# A minibinder at the tryptophan loop of a YdhG-like protein

Let's begin with a tryptophan. It sat on a loop of our target, a bacterial YdhG-like domain-containing protein, beside a patch of strands carrying several hydrophobic side chains. Every structure and binding verdict you will meet here was predicted by computer, and none was measured.

The target's sequence: MRPKPPKTPDDYVELQQGWVRHYVEYLREHVQAAAAVTETLMWGHLVYLSDGPVLLIRAEGKRVLFAFWRGKRLQEVAPTLRPVGNYEMATIEIHEGQLPSPAVIESLVSRAVLLNKQLGNPQDVS

The starting minibinder, 65 residues long: MSREEEIIRQLRWLLDFYVERIISDDEGAIEKVMEELSEDEEERRVAYRVLRRKWREYMRRKRRR

Predicted structure:
Amino acid sequence: MRPKPPKTPDDYVELQQGWVRHYVEYLREHVQAAAAVTETLMWGHLVYLSDGPVLLIRAEGKRVLFAFWRGKRLQEVAPTLRPVGNYEMATIEIHEGQLPSPAVIESLVSRAVLLNKQLGNPQDVS
Amino acid sequence: MSREEEIIRQLRWLLDFYVERIISDDEGAIEKVMEELSEDEEERRVAYRVLRRKWREYMRRKRRR
Repeated sequence: MRPKPPKTPDDYVELQQGWVRHYVEYLREHVQAAAAVTETLMWGHLVYLSDGPVLLIRAEGKRVLFAFWRGKRLQEVAPTLRPVGNYEMATIEIHEGQLPSPAVIESLVSRAVLLNKQLGNPQDVS
Repeated sequence: MSREEEIIRQLRWLLDFYVERIISDDEGAIEKVMEELSEDEEERRVAYRVLRRKWREYMRRKRRR
């Protein structure tokens, strides 16, 4: 029998251990400091909303995924963003020792929030 | 808009992320992803159908000779 799934962002973070938990806590702090976003637990991980989804943080045992819905437009801020899929998402795959600086996180988040405001909710784009 | 169309609208960018970055060539991970995605049976069923289609397309491209 599997443990009950977390119901809140805090519960999600409390399930994480070791360096992964520290990295999720760090990312969470700087994401929320960068812009007025709504933090939610959605689809099995942390999702941040502002005029639709902006980014997600997903913890796995050996990596943390920091992915942006419009990450293809953010690659000049963080060249480590790897495009994924047929739309505009791109992901930073974070391993131990590879945590982005606060300045990079804040730039990514503030620009991503502005992109949703300017281009609309990614969920509404055909 | 039907419930199915709404679920697809909300998830379609994200499902590519799941296929390529979480599942990749590990077919067994699909069910784990579906269980994490939602506790709602209808949402899981719809997401599974779309995700499996995208996964098969991804695997064909990955295996192309």

That tryptophan was the target's W43, and the binder's L11, L14 and L37 rested against it. The binder's first helix ran from the target's tail, around Q123, past W69 and across the strands. A script chose the swaps, and each mutant was built on the best design so far, which we'll call the baseline.

## Along the first helix

We started with R to M at position 12 and W to L at position 13. With these swaps, the modelled complex seemed far more loosely bound. The binder's R12 had lain against the target's Y87 and hydrogen-bonded to its V125 backbone, while W13 had nestled among W69, Y87, E88, M89 and P122. Afterwards the binder sat differently: its L13 kept the target's W69 but otherwise met M42, P53 and Q123, and its M12 only grazed Q123. Perhaps the smaller pair could not hold the helix in place.

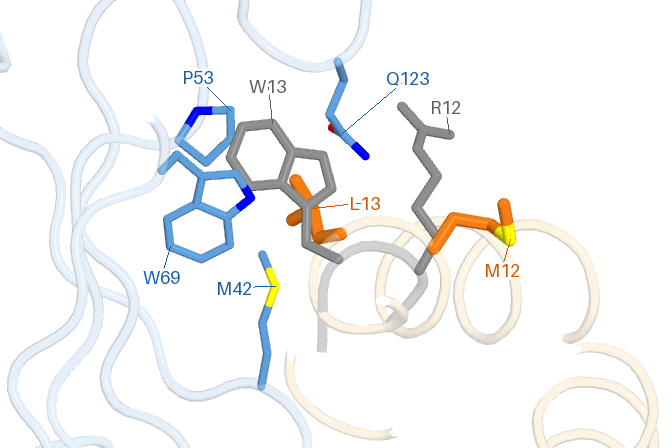
R to M at 12 and W to L at 13, with the old binder laid onto the new pose, old side chains in gray, new ones in orange and target residues M42, P53, W69 and Q123 in blue. Dashes in these pictures mark polar contacts in a single prediction; the text goes by what most predictions agree on, which may be fewer bonds.

Next came L to K at position 14 and Y to F at position 18. This mutant was predicted to be a much weaker hit than the baseline, and it could not be placed reliably. The binder's L14 had touched the target's W43 and W69, and Y18 had hydrogen-bonded to H45 and the W43 backbone. Putting a charge between tryptophans or removing the tyrosine's hydroxyl could each have been costly.

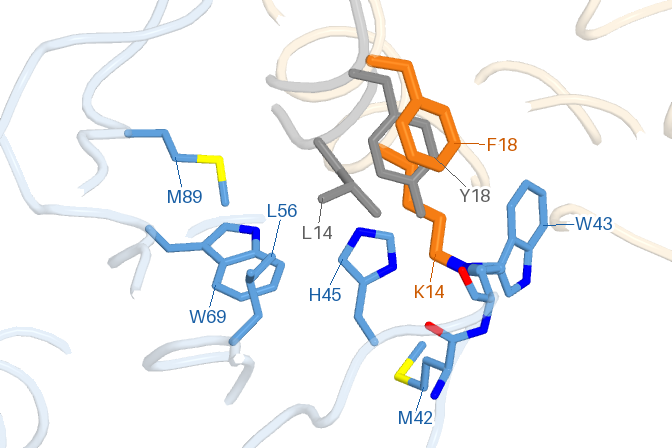
L to K at 14 and Y to F at 18, with target residues W43, H45 and W69.

With Q to I at position 10 and E to R at position 39, affinity was estimated to be far below the baseline's. The binder's Q10 had lain against the target's Q123, bonding to it through its own backbone, and E39 had only brushed the target's P5. No dependable pose emerged, and those modest contacts do not explain the drop.

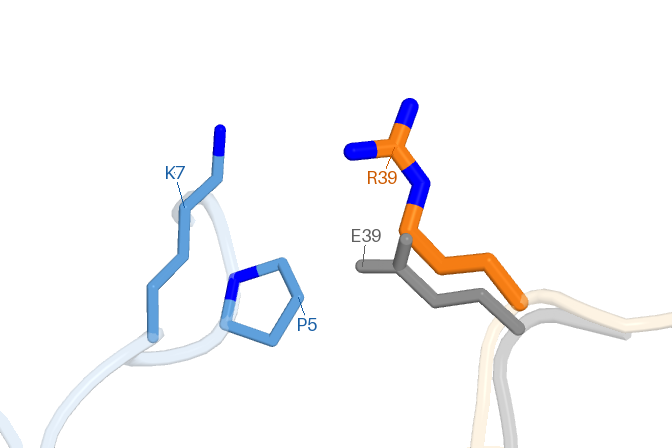
E to R at 39, laid onto the earlier pose, with target residues P5 and K7.

Given F to E at position 17 and E to D at position 43, predicted affinity fell sharply, and the binder's placement became uncertain. Its F17 had sat on the target's L56, L65, A67, M89 and T91, a largely greasy floor where a carboxylate would give up water for little return. That is the obvious suspect, although the binder's E43, which just skimmed the target's W43, changed too.

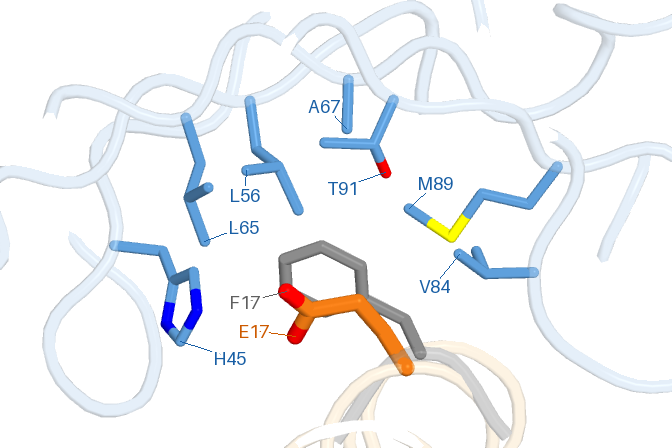
F to E at 17, with target residues L56, L65, A67, M89 and T91.

The mutant with D to N at position 16 and R to M at position 21 looked like a far worse binder in the prediction. The binder's N16 still touched the target's G85 but lost the aspartate's hydrogen bond to the N86 backbone. Its M21 kept the arginine's contacts with the target's R63 and V84 and added L65. The extra packing may not have repaid the lost bond and charges.

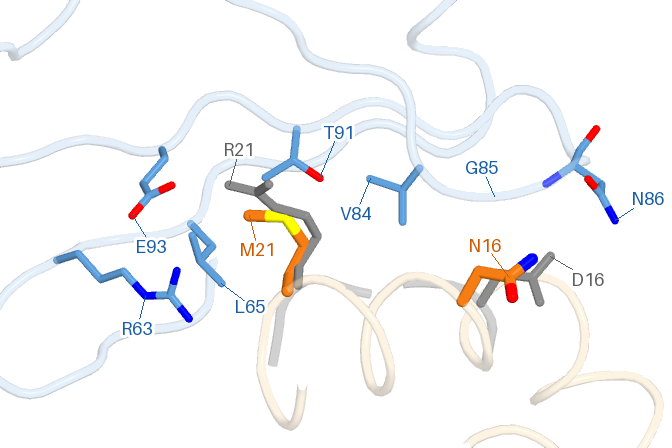
D to N at 16 and R to M at 21, with target residues R63, L65, V84, G85 and N86.

It seemed that Q to A at position 10 and W to M at position 13 left predicted affinity higher. The binder's A10 kept the backbone bond to the target's Q123, which needs no long side chain. Its flexible, hydrophobic M13 still reached the target's W69, Y87, M89 and P122, though it lost E88 and the hydrogen bond to P122. The contacts alone do not explain the gain. Both swaps went into the baseline.

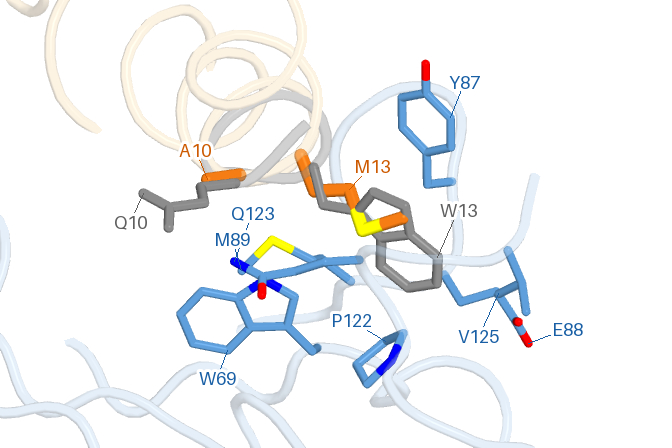
Q to A at 10 and W to M at 13, with target residues W69, Y87, M89, P122 and Q123.

## Around the target's R58 and W43

With Y to M at position 18 and I to R at position 22, the computed complex seemed much more loosely bound. The binder's M18 still touched the target's H45 but lacked the tyrosine's hydrogen bonds to H45 and W43. Its I22 had rested on the target's R58; R22 formed a salt bridge with the target's E60 but brought a positive charge close to R58. Lost bonds and repulsion may both have contributed.

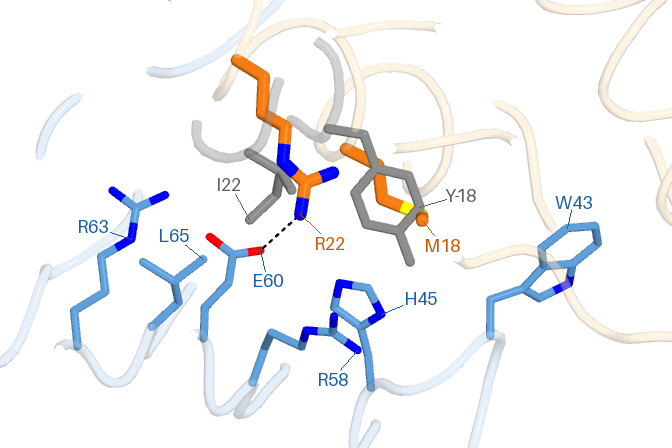
Y to M at 18 and I to R at 22, with target residues W43, H45, R58 and E60.

The mutant with R to I at position 9 and L to I at position 11 was a far weaker predicted hit, with no trustworthy pose. The binder's R9 had made a salt bridge with the target's D124, and L11 had leaned on W43. Isoleucine cannot pair with a charge, and its branching near the backbone suits a helix less well than leucine does, so either swap could have mattered.

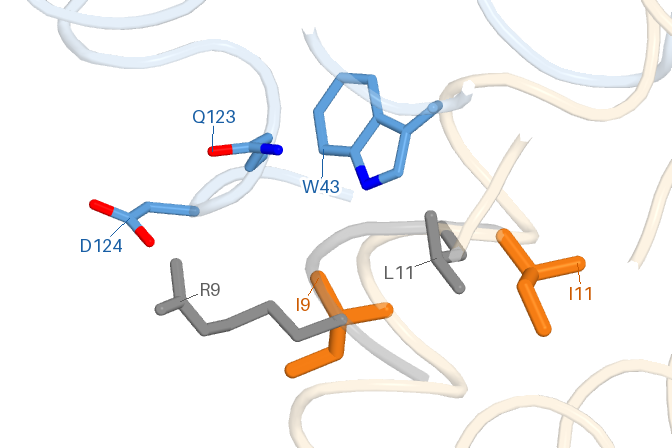
R to I at 9 and L to I at 11, laid onto the earlier pose, with target residues W43, Q123 and D124.

For E to I at position 20 and E to K at position 36, estimated affinity was far lower than the baseline's, and the pose was unresolved. The binder's E20 had touched the target's V84 and hydrogen-bonded to the G85 backbone, a bond isoleucine's side chain cannot make. Its E36 had paired with the target's R58, which lysine would be expected to repel.

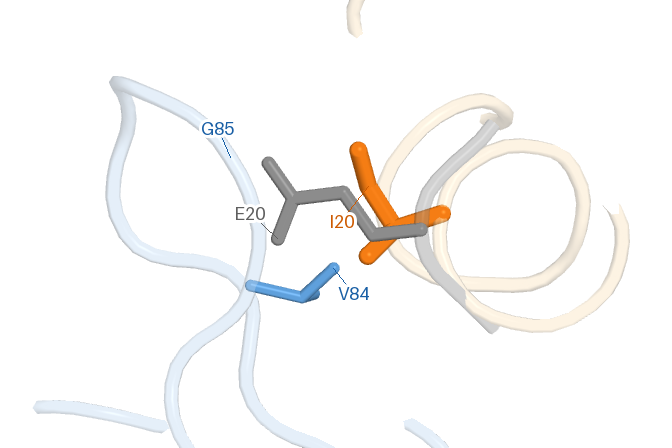
E to I at 20, laid onto the earlier pose, with target residues V84 and G85.

After L to N at position 11 and M to P at position 13, predicted affinity dropped steeply. The binder's polar N11 made only glancing contact with the target's W43, where leucine had packed. Its P13 kept the target's W69, Y87 and M89 but lost P122. Proline also lacks the backbone hydrogen that a helix relies on, so it may have strained this one.

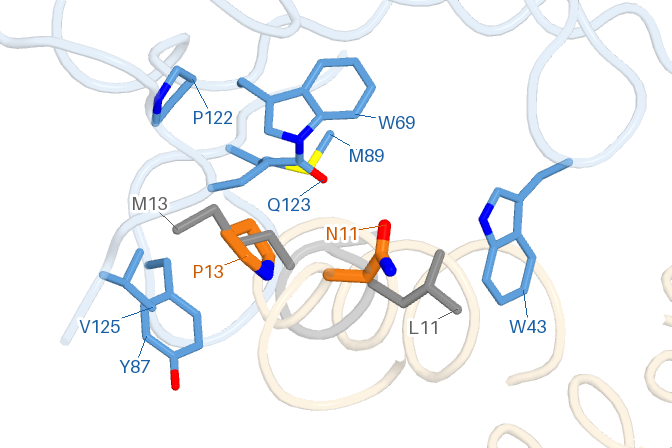
L to N at 11 and M to P at 13, with target residues W43, W69, Y87, M89 and P122.

The mutant with I to V at position 22 and L to F at position 37 looked like a better binder in the model. The partners stayed the same: the binder's V22 lay against the target's R58, and its F37 against W43. Elsewhere, the binder's R9 gained a hydrogen bond to the target's D124 backbone. An aromatic ring may suit the tryptophan's broad face, though the valine could equally have helped. Both swaps were carried forward.

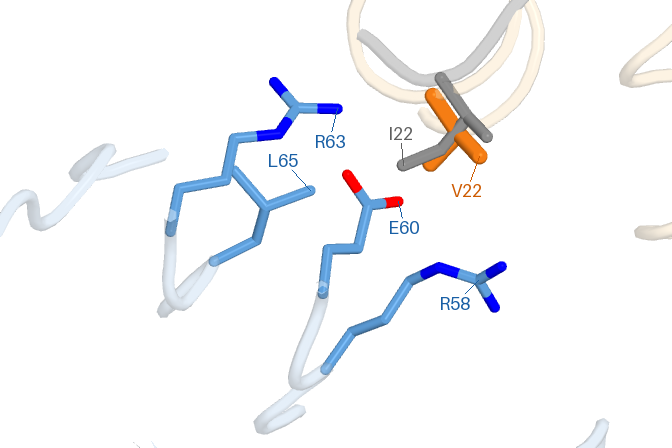
I to V at 22, with target residues R58, E60, R63 and L65.

## The binder's loop and the hydrophobic floor

It appeared that E to R at position 36 and E to D at position 43 left computed affinity much lower. The binder's E36 had held a salt bridge to the target's R58 and a backbone-to-backbone bond with G44. Its R36 lost both and lay against the target's P3, P5, P6 and L15, while its D43 found no lasting partner. As with lysine, a positive charge at 36 may have been unwelcome near R58.

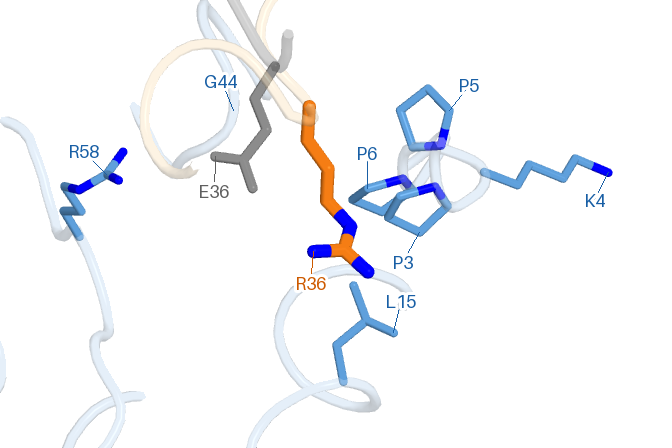
E to R at 36, with target residues P3, P5, P6, G44 and R58.

With F to M at position 17 and E to R at position 43, the predicted complex seemed far less tightly bound. The binder's M17 kept the target's L56 but left L65, A67, M89 and T91 for W43, H45 and W69. Its R43 lost even the glutamate's light touch on the target's W43. Being hydrophobic may not be enough at 17, where a flat, rigid ring seemed to cover the floor better.

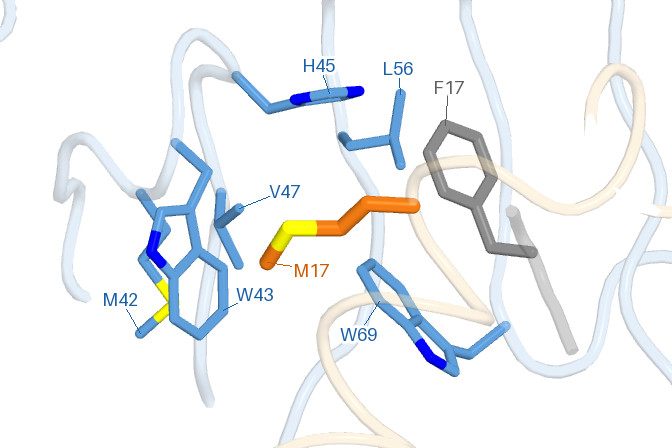
F to M at 17, with the old binder laid onto the new pose and target residues W43, H45, L56 and W69.

The mutant with L to I at position 14 and D to N at position 16 was a weaker predicted hit than the baseline. The binder's I14 kept both target tryptophans and added H45. Its N16 hydrogen-bonded to the target's N86, but no longer to that residue's backbone. Both mutants carrying N16 thus lost the backbone bond, hinting that aspartate was the better acceptor, though neither tested it alone.

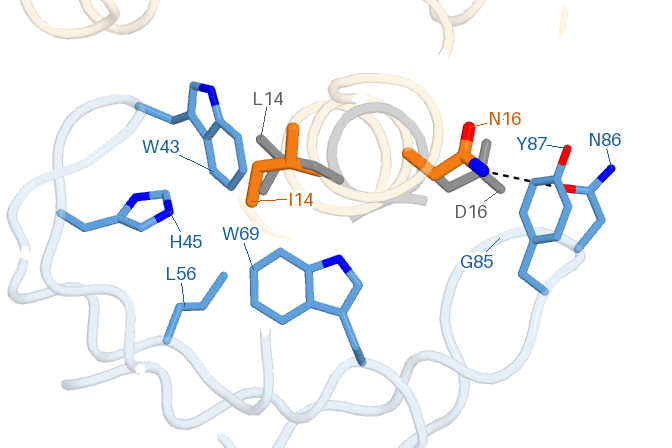
L to I at 14 and D to N at 16, with target residues W43, H45, W69, G85 and N86.

## The W69 pocket and the target's two ends

With M to W at position 13 and E to F at position 36, affinity was estimated to be higher than the baseline's. The binder's restored W13 kept the methionine's partners and also reached the target's R70, E88 and V125. Its F36 gave up the salt bridge to R58 but kept the G44 backbone bond and spread across the target's P3, K4, P5 and P6. Aromatic rings sit well on prolines, and broader packing at either site could explain the gain. This became the baseline.

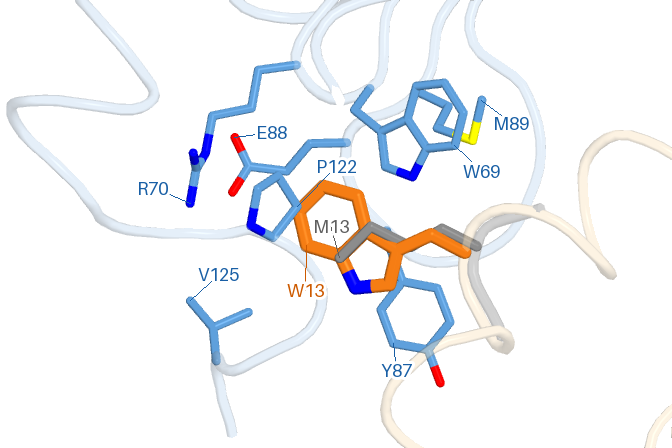
M to W at 13, with target residues W69, R70, Y87, E88, M89, P122 and V125.

Given W to L at position 13 and F to L at position 17, predicted affinity decreased. The binder's L13 lost the target's R70, E88 and P122, and its L17 lost L65 and A67. Both side chains were still hydrophobic, but they presumably covered too little of the surface the rings had occupied.

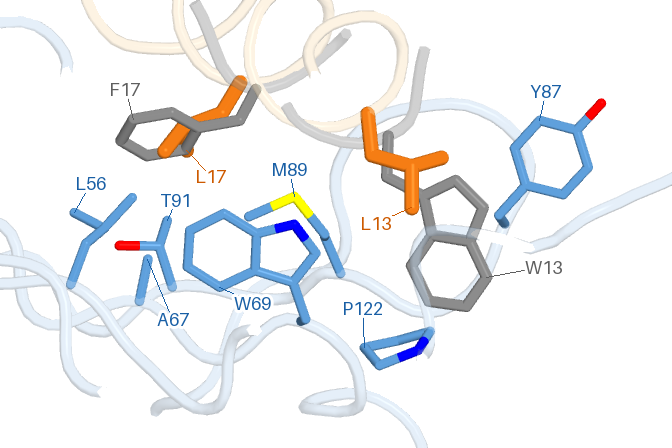
W to L at 13 and F to L at 17, with target residues L56, A67, W69, Y87, M89 and P122.

The mutant with R to L at position 9 and V to E at position 33 was modelled as a worse binder. The binder's E33 formed a salt bridge with the target's R58, which valine had scarcely reached. But its L9 touched V125 where arginine had touched D124, and its A10, R12 and W13 each lost some hold on the target's tail. That loosening may have outweighed the new bridge.

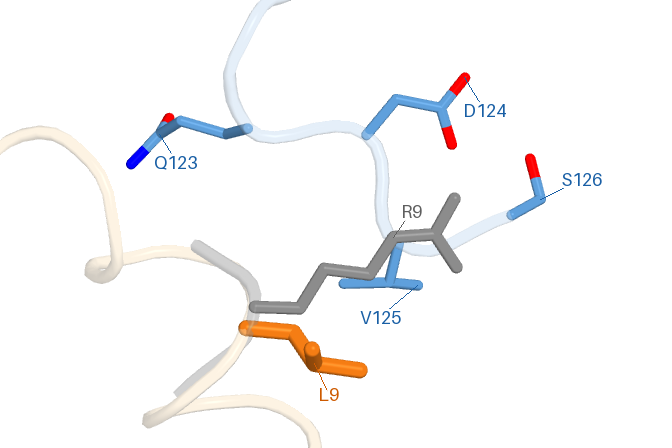
R to L at 9, with target residues Q123, D124, V125 and S126.

It seemed that E to D at position 35 and E to D at position 43 left predicted affinity far lower. The binder's residue 35 only brushed the target's R2 and P3, before and after, and its D43 lost a faint contact with W43. Such small changes do not explain the result, although aspartate favors helices less than glutamate and both positions were helical.

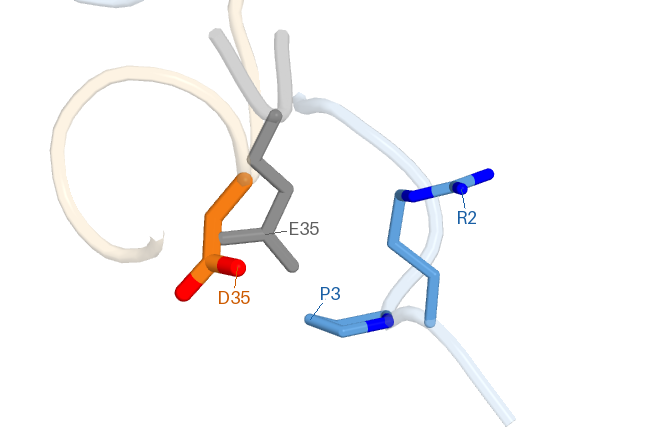
E to D at 35, with target residues R2 and P3.

## The whole interface

The best design overall was the baseline that restored W13 and introduced F36. It differed from the start by Q to A at position 10, I to V at 22, E to F at 36 and L to F at 37. It was predicted to bind far better than the start, with a confidently modelled interface.

Its sequence: MSREEEIIRALRWLLDFYVERVISDDEGAIEKVMEFFSEDEEERRVAYRVLRRKWREYMRRKRRR

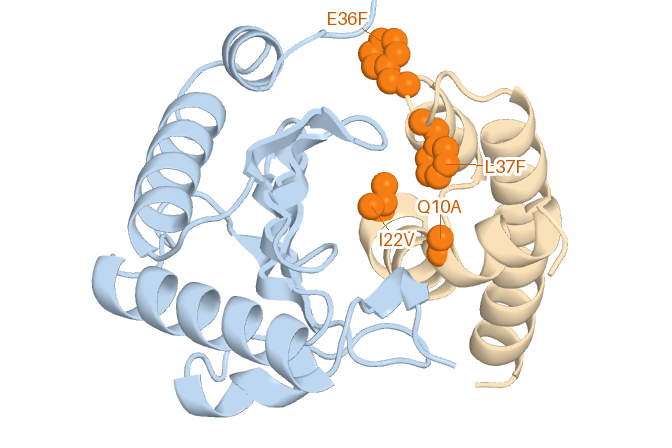
The whole final complex, with the target in pale blue, the binder in pale orange and side chains that differ from the start as orange spheres.

So what did this target want? The swaps came in pairs, so each preference is an inference. The predictions favored large hydrophobic side chains at the center of the binder's first helix: phenylalanine at 17 on the floor around the target's L56, L65 and A67, and tryptophan at 13 among W69, Y87 and M89, where methionine also served. They favored leucines at 11 and 14 and phenylalanine at 37 around the target's W43, and phenylalanine at 36 against its proline-rich beginning. Small side chains sufficed at 10 and 22.

Around that core, they favored keeping the binder's polar residues: R9 and R12 at the target's tail, D16 and E20 bonding to the backbone of N86 and G85, Y18 at H45, and R21 beside P83 and V84.

They disfavored charges at 14 or 17, leucine or proline at 13, a smaller or floppier residue at 17, and positive charges at 22 or 36, near the target's R58. Every mutant that replaced the binder's E43 also fared much worse, so the predictions favored leaving it alone, however little of the target it touched.